# Reading the interface between a minibinder and a phosphohistidine phosphatase

The surface covered by this 65-residue minibinder ran from a polar pocket, lined with histidines and arginines, across a patch of glycines, proline and tyrosines, with acidic residues along its edges. It belongs to a phosphohistidine phosphatase from Bacteroidota. The binder put a loop at the pocket and laid two helices over the neighboring surface.

Target sequence: MKQVVIVRHGKAVPYGYEDDFTRDLRERGKNDAKLVSKDLKKQGVIPDTIISSPAKRAYKTAMIFAENLDFKRQDIITVEDIYDGLSTHEFLELIHKLPPSSNTVFFFGHNPGFYYYVCNLLDEFFSDMPTTSTVGINFDVDNWEQVEARSGKLKFHLVPRMFK

Starting binder: MKVRRLPDGKALVEYEIAPGVIVDVEVDTDEGDREKTKRFLKRNGFTFDQYLEFRVKRELKDRGL

Predicted complex (target, then binder):
């Protein structure tokens, strides 16, 4: 059993006031990330690998999750191509390259790419993905190379509104 | 389809589901990441209108339409 958890970054300051790469999380975005990651801890959903876009808003969301899920922030891996916008095929290839010892991998990044990735991995997904949306997808496979498009089973979709 | 921009990165799309039958569908345009959205779509060969239609159709399926 392999699990991928797809996380859209928390609410950030509006586009146009800062360089896009360095746009920071709003306080709402930080609080949303805390609420969602604390609920994941209650459910026993713990990452053994965290991969993030290097953009500040995504990386800070990942750091907040890491803190609440007892994951060392220095072990967060950044992948520039997540910021640049991998295709669904390229994202699947990234999954295929995950370490065999990893079983629960969290990805932090951006829409619309992340929305397309979730839709590609699941047979059916019609929900929206607001900021901090956290989508847990299970694959009944032994190896990451066996993950296929539309073969995932949705285990959870957490949004901050659920906890307010 | 006709598109009207709303606050908070949303859009209202007038979408014709059958001849003469138009529904208004609100979708997230990901405006908070507008330039990122444009780059992703261009890199992957999608127009913004194709992206909006993708979102509208999924929203309609969510409604059972």
């Amino acid at each position: 059993m392999k699990q991928v958890v797809i996380v859209r970054h928390g609410k950030a300051v509006p586009y146009g006031y800062e360089d896009d790469f360095t746009r920071d999380l709003r306080e709402r975005g930080k609080n949303d990330a805390k609420l969602v990651s604390k609920d994941l801890k209650k459910q026993g959903v713990i990452p053994d690998t965290i991969i993030s876009s290097p953009a500040k808003r995504a990386y800070k969301t990942a750091m907040i999750f890491a803190e609440n899920l007892d994951f060392k922030r220095q072990d967060i891996i950044t992948v520039e191509d997540i910021y640049d916008g991998l295709s669904t095929h390229e994202f699947l290839e990234l999954i295929h390259k995950l370490p065999p010892s990893s079983n629960t991998v969290f990805f932090f990044g951006h829409n619309p790419g992340f929305y397309y990735y979730v839709c590609n991995l699941l047979d059916e997904f019609f929900s929206d993905m607001p900021t901090t949306s956290t989508v847990g997808i299970n694959f009944d496979v032994d190896n990451w190379e066996q993950v296929e498009a539309r073969s995932g089973k949705l285990k959870f979709h957490l949004v901050p509104r659920m906890f307010k | 389809m006709k598109v009207r921009r709303l606050p908070d990165g949303k859009a209202l799309v007038e979408y014709e589901i059958a001849p003469g039958v138009i529904v208004d569908v609100e979708v997230d345009t990901d405006e908070g990441d507008r330039e990122k959205t444009k780059r992703f779509l261009k890199r992957n060969g999608f127009t913004f209108d194709q992206y909006l239609e993708f979102r509208v159709k999924r929203e309609l399926k969510d409604r059972g339409l």

Nothing here was measured: structures and outcomes alike came from a structure prediction model. Each step mutated the binder and ranked the variant against the running best, which at first was the starting design.

## Step 1: F40L

Binder F40, in helix 1, rested against target G85, P112, G113 and Y116. The predicted effect of F40L on binding was negative. The variant could not be placed reliably, so I can only infer that leucine covered this flat patch less well than an aromatic ring.

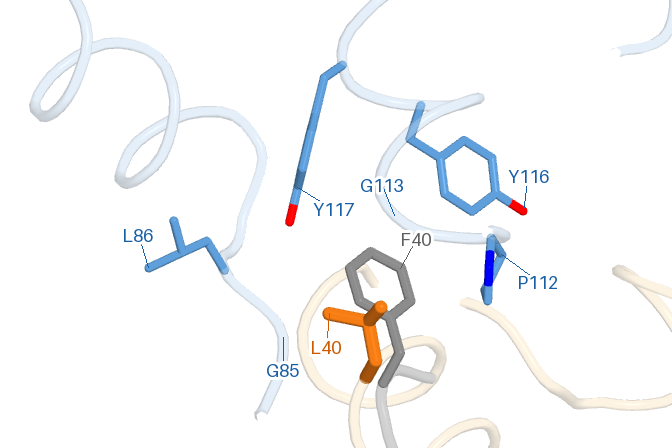
F40L near target G85, P112, G113 and Y116, with the old side chain in gray, the new one in orange and target residues in blue. Here and below, any dashes link polar atoms that lie close in one sampled model; some don't hold up in repeat predictions, and the text doesn't count them.

## Step 2: R55L

In helix 2, binder R55 lay against target Y115 and formed a salt bridge with D128. Applied to the running best, R55L was predicted to disfavor binding. No dependable pose emerged, but a long, positive side chain probably suited this acidic edge better than a branched hydrocarbon.

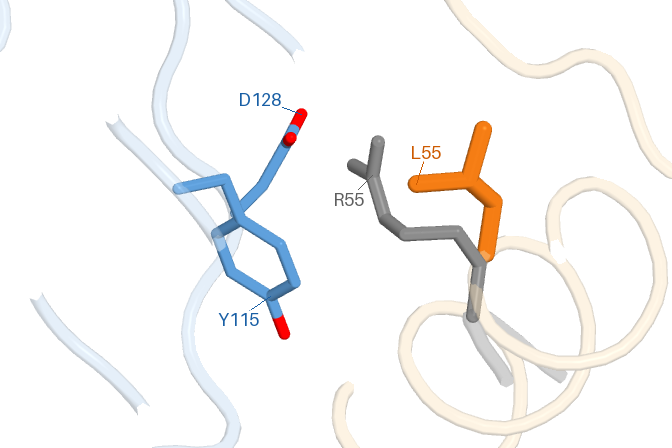
R55L beside target Y115 and D128.

## Step 3: K36H

Binder K36, in helix 1, touched target Y83 and hydrogen-bonded to its backbone. K36H greatly strengthened modelled binding, and this variant became the running best.

Histidine kept those contacts, added a hydrogen bond to the target G113 backbone and packed against H110. Nearby, binder D33 engaged target R8 and H110, losing a salt bridge to R23 but also an unfavorable approach to D20. A ring likely filled this site better than flexible lysine and helped seat the adjacent loop.

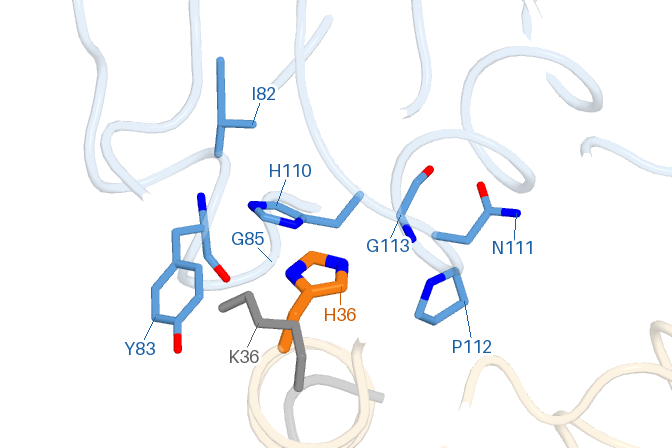
K36H among target Y83, H110 and G113.

## Step 4: E31Q/R43D

Binder loop residue E31 only grazed target Y15, while R43 in helix 1 touched target L86 and formed salt bridges with D81 and E90. Scoring E31Q/R43D suggested far poorer predicted binding. There was no trustworthy pose to inspect. I suspect the aspartate, which put negative charge where the target's acids had met a positive one, but neither mutation was tested alone.

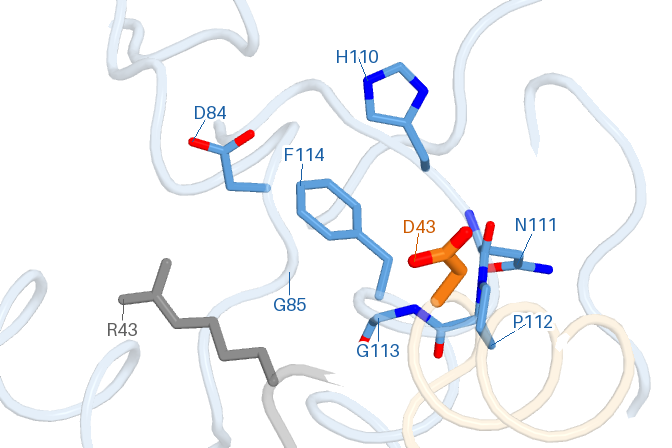
R43D, with the variant laid onto the earlier design's pose and target D84, G85 and H110 through F114 drawn.

## Step 5: G32E/F46L

Both binder positions were in loops: G32 made a backbone hydrogen bond to target R23, and F46 leaned on target Y116. The way I see it, G32E/F46L was a predicted gain for binding, and both mutations were carried forward with K36H.

The new glutamate kept the backbone bond, formed a salt bridge with target K11, hydrogen-bonded to the A12 backbone and reached H9 and T131. Binder L46 still touched target Y116. An acid entering a basic pocket is the tempting explanation, although the pairing left the credit unassigned.

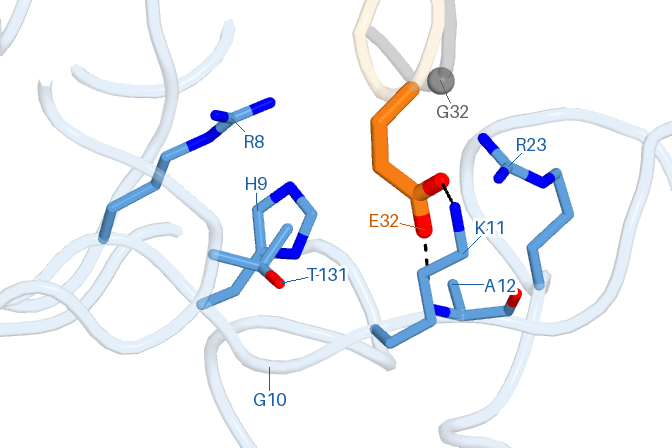
G32E with target H9, K11, A12, R23 and T131.

## Step 6: F54I

Binder F54, in helix 2, spanned target Y115, Y116 and C119. The computed effect of F54I on binding was negative. Isoleucine retained only target Y116, suggesting that it lacked the reach and breadth to cover this hydrophobic surface.

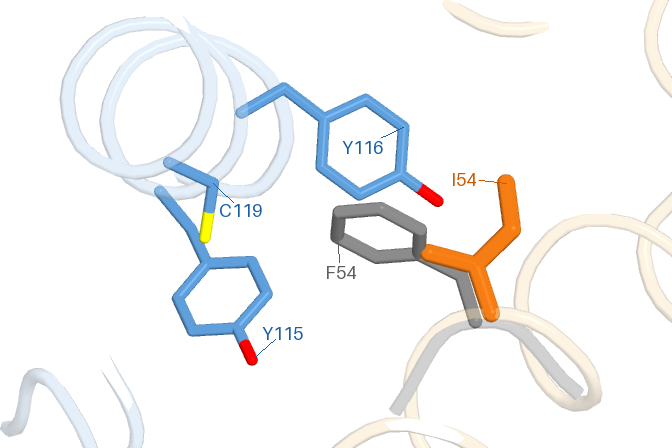
F54I against target Y115, Y116 and C119.

## Step 7: E35D

Early in helix 1, binder E35 touched target Y15 and D20. Applied to the running best, E35D was roughly binding-neutral in the prediction and was not kept. Aspartate held both contacts and gained a backbone hydrogen bond to target Y15, but its charge sat close to that of D20. These effects may have cancelled.

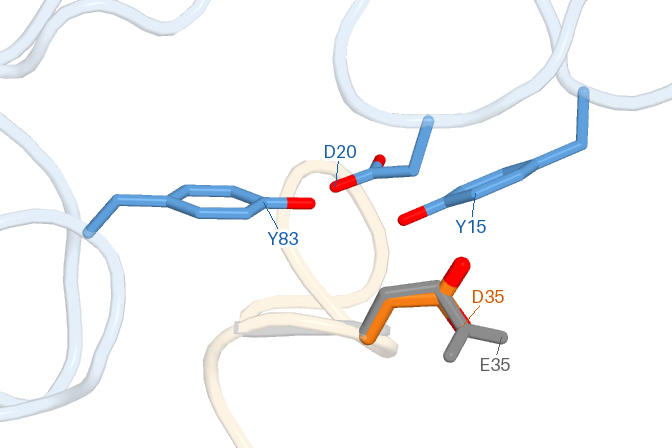
E35D near target Y15, D20 and Y83.

## Step 8: R55K

Binder R55 still packed against target Y115 and paired with D128. R55K left predicted binding about as it was, so arginine stayed. Lysine touched target Y115 without forming the salt bridge. Given the result with leucine, a long, positive side chain seemed to matter more than that particular ion pair.

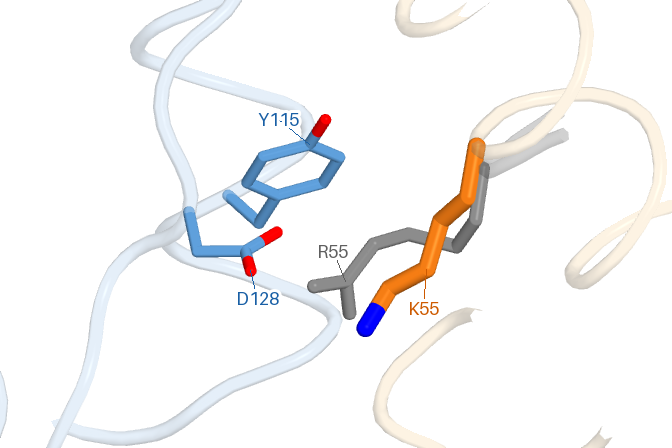
R55K beside target Y115 and D128.

## Step 9: H36Y

Binder H36 sat against target H110 and hydrogen-bonded to the Y83 backbone. Scoring H36Y suggested essentially unchanged binding in the model, and histidine was retained. Tyrosine gave up the hydrogen bond but spread over target Y83, G85 and H110 through G113. Either ring seemed to suit the site, with broader packing perhaps making up for lost polar contacts.

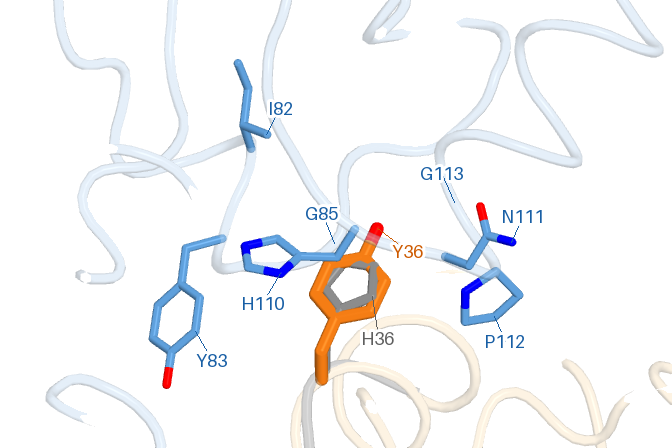
H36Y among target Y83, G85 and H110 through G113.

## Step 10: R34Q

At the start of helix 1, binder R34 met target Y15 through packing and a backbone hydrogen bond. To my eye, R34Q was a non-event for predicted binding, and it was not adopted. Glutamine reproduced both interactions, so the positive charge apparently contributed little.

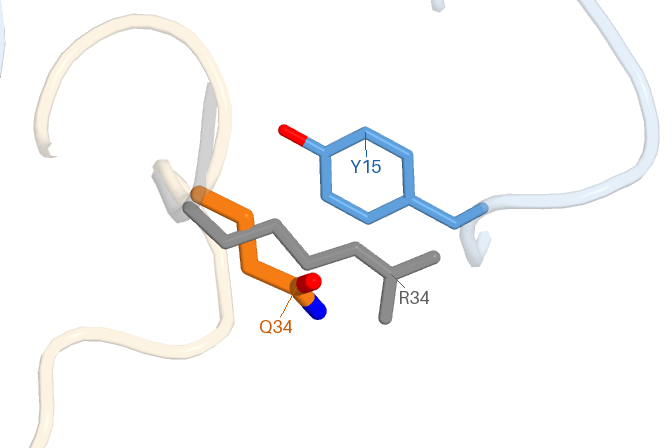
R34Q next to target Y15.

## Step 11: N44L

Binder N44, late in helix 1, hydrogen-bonded to the target G85 backbone and touched S87. The effect of N44L on modelled binding was negative.

Leucine contacted target S87 and Y116, but its side chain could not make the hydrogen bond. Binder F40 also lost target G85, and binder R39 and R43 lost salt bridges to target D84 and D81, respectively. The amide may have been holding this part of the helix in position.

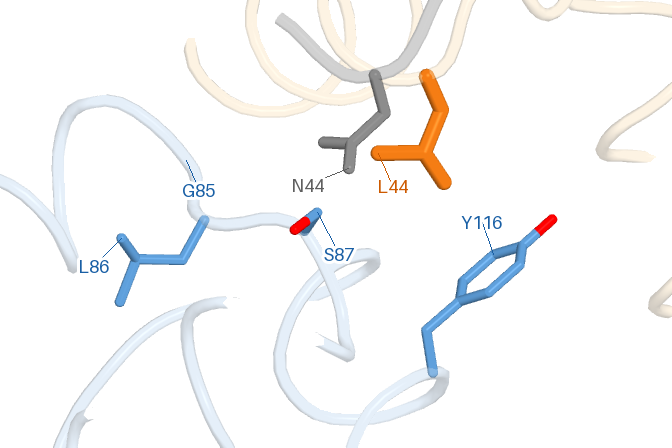
N44L with target G85, L86, S87 and Y116.

## Step 12: R58K

From helix 2, binder R58 reached target Y115, C119 and F126 and hydrogen-bonded to the F125 backbone. Applied to the running best, R58K was computed to be about neutral for binding and was left behind. Lysine kept only target C119, while binder E32 gained a backbone hydrogen bond to target Y15. The contacts did not explain why losing so much cost so little.

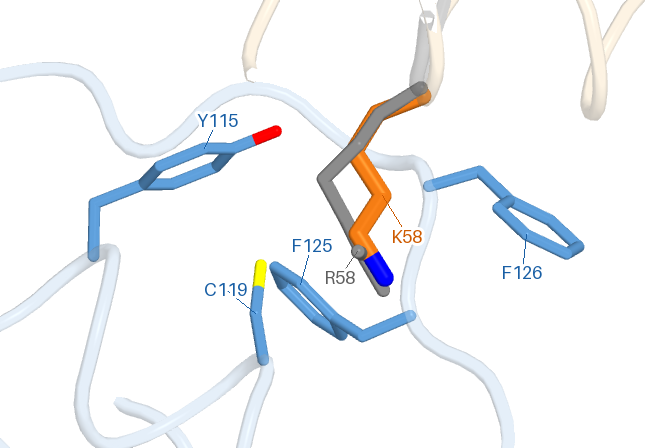
R58K near target Y115, C119, F125 and F126.

## Step 13: R39H

Binder R39, in helix 1, lay over target Y83 and D84, forming a salt bridge with the latter. R39H left expected binding much the same, and the running best stood. Histidine preserved the packing without the salt bridge, which suggested that this ion pair was dispensable.

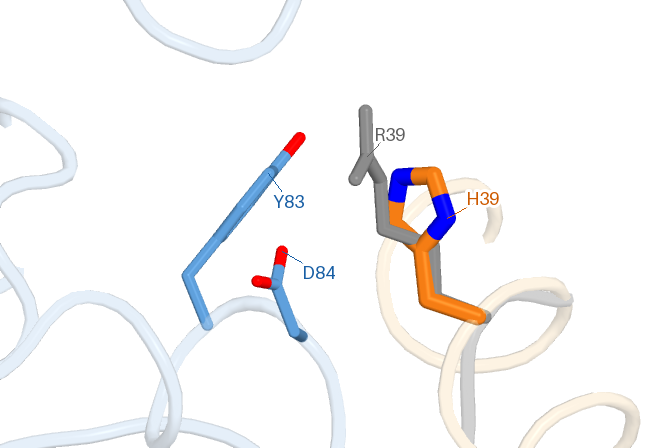
R39H beside target Y83 and D84.

## Step 14: E35V/T37I

In helix 1, binder E35 contacted target Y15 and D20, and binder T37 contacted target P112. Scoring E35V/T37I pointed to poorer predicted binding.

Both replacements kept their partners, and valine added a backbone hydrogen bond to target Y15, so the contacts offered no clear cause. Valine's modest helix propensity or the loss of polar groups could have played a part, but neither mutation was isolated.

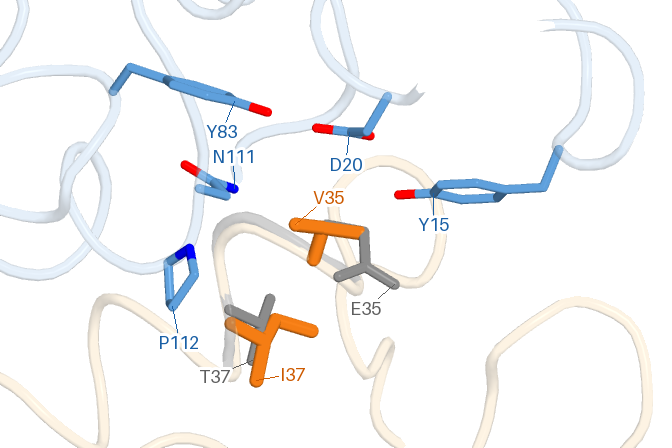
E35V/T37I with target Y15, D20, Y83, N111 and P112.

## Step 15: R39E

This mutation reversed the charge of binder R39, which touched target Y83 and paired with D84. As I read the prediction, R39E made no real difference to binding, and it was not kept. Glutamate only brushed target D84. As with histidine, losing the salt bridge cost little, perhaps because the side chain could turn toward solvent.

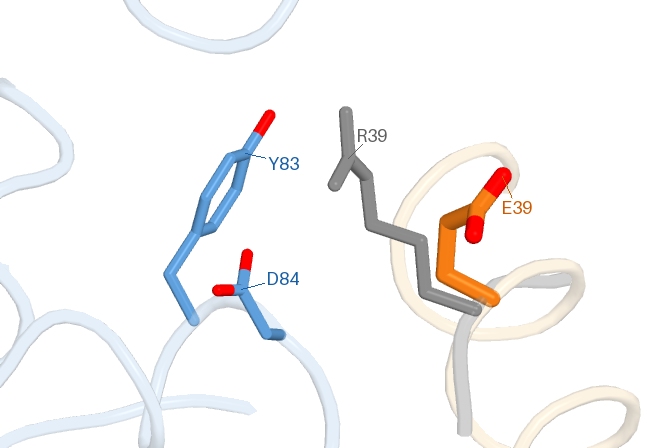
R39E beside target Y83 and D84.

## Step 16: Y51F

Binder Y51, in helix 2, rested on target P112 and Y116. The predicted effect of Y51F on binding was about neutral, so tyrosine remained. Phenylalanine held on to target P112 alone, implying that neither the hydroxyl nor this position's contact with Y116 was essential.

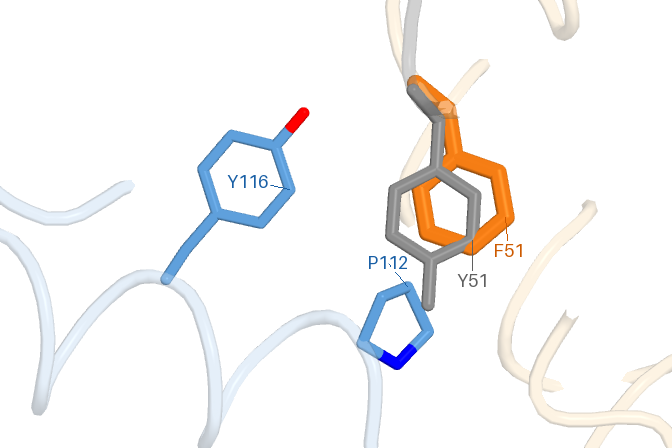
Y51F near target P112 and Y116.

## Step 17: D30T

Binder loop residue D30 formed a salt bridge with target R8 and both touched and hydrogen-bonded to N111. Applied to the running best, D30T favored binding in the model and was carried forward.

Threonine dropped those polar bonds and packed against target N111 and P112. Target R8 now paired with binder D28 and no longer with binder D33, while binder E31 gained a backbone hydrogen bond to target Y15. Removing a charge from a very acidic loop may have eased repulsion while improving the packing.

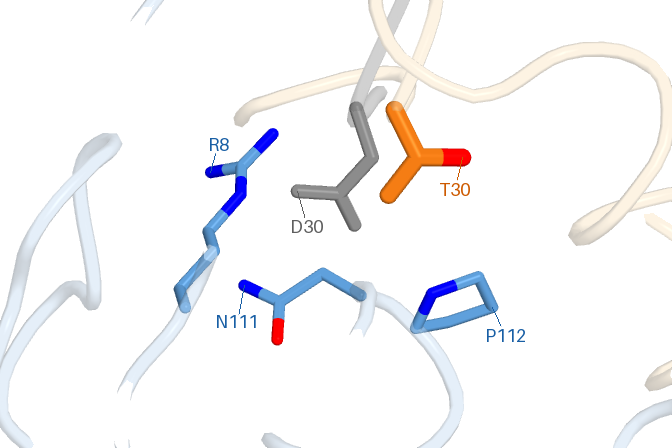
D30T with target R8, N111 and P112.

## Step 18: E35D/R55L

In the new running best, binder E35 touched target D20, and binder R55 kept its packing against target Y115 and its salt bridge to D128. Together, E35D/R55L weakened predicted binding.

Aspartate again sat near the like charge of target D20, and leucine touched only Y115. Salt bridges from binder K10 to target D128 and from binder D28 to target R8 also disappeared. On earlier backgrounds E35D alone had been neutral and R55L alone unfavorable, making leucine the likelier cause.

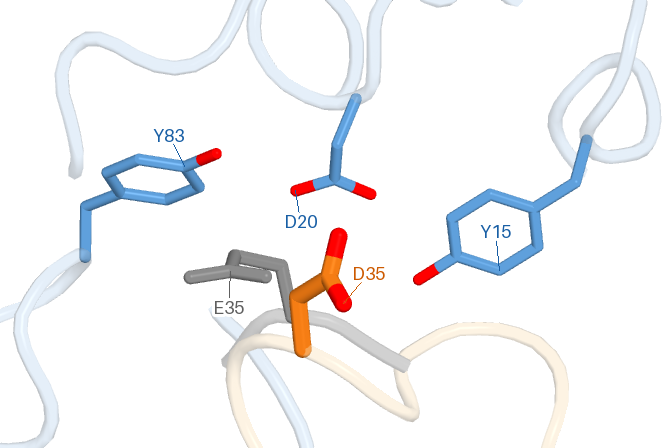
E35D near target Y15, D20 and Y83.

## Step 19: E32W

Binder E32 nestled against target H9, K11 and T131, with a salt bridge to K11 and hydrogen bonds involving A12, Y15 and R23. The way I see it, E32W was a large loss for predicted binding. Tryptophan found no consistent contact with the target, and binder K10 and D28 lost their salt bridges. The bulky, uncharged ring probably could neither fit the pocket nor complement its charge.

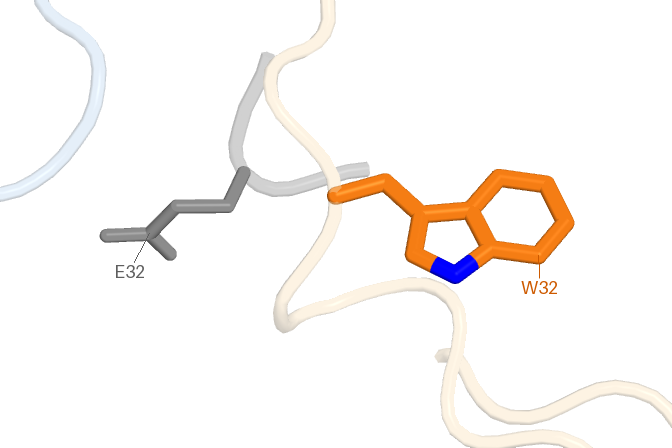
E32W, with the old binder laid onto the new pose and no target residue close enough to be drawn.

## What this target wants from a binder

The best design overall came from step 17 and carried D30T/G32E/K36H/F46L. It ranked far above the start, with a confidently predicted interface.

Final binder: MKVRRLPDGKALVEYEIAPGVIVDVEVDTTEEDREHTKRFLKRNGLTFDQYLEFRVKRELKDRGL

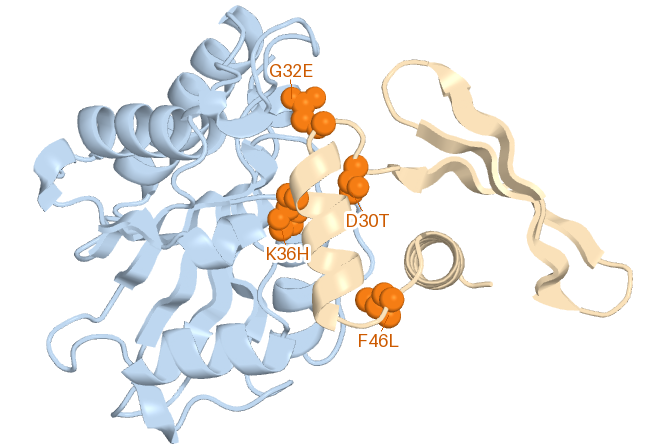
The whole final complex, with the target in pale blue, the binder in pale orange and side chains that differ from the start as orange spheres.

At the basic pocket, the predictions favored selectively placed acids. The best arrangement had glutamate at binder position 32, facing target K11, and threonine at position 30, against target N111 and P112. Binder D33 engaged target H9, R57 and H110, although it was never varied.

Across the adjoining patch, the predictions favored rings: histidine or tyrosine at binder position 36, and phenylalanine at 40 and 54. Around these, they preferred a hydrogen-bonding asparagine at 44 and arginine or lysine at 55, near target D128. Arginine at binder position 43, facing target D81 and E90, also looked worth keeping, though that evidence, like the case for leucine at 46, came from a paired mutation.

Binder positions 34, 39, 51 and 58 tolerated the replacements tried, and 35 accepted aspartate. The changes to avoid, by these predictions, were tryptophan at 32, smaller aliphatic residues at 40 or 54, leucine at 44 or 55, and the combinations E31Q/R43D and E35V/T37I.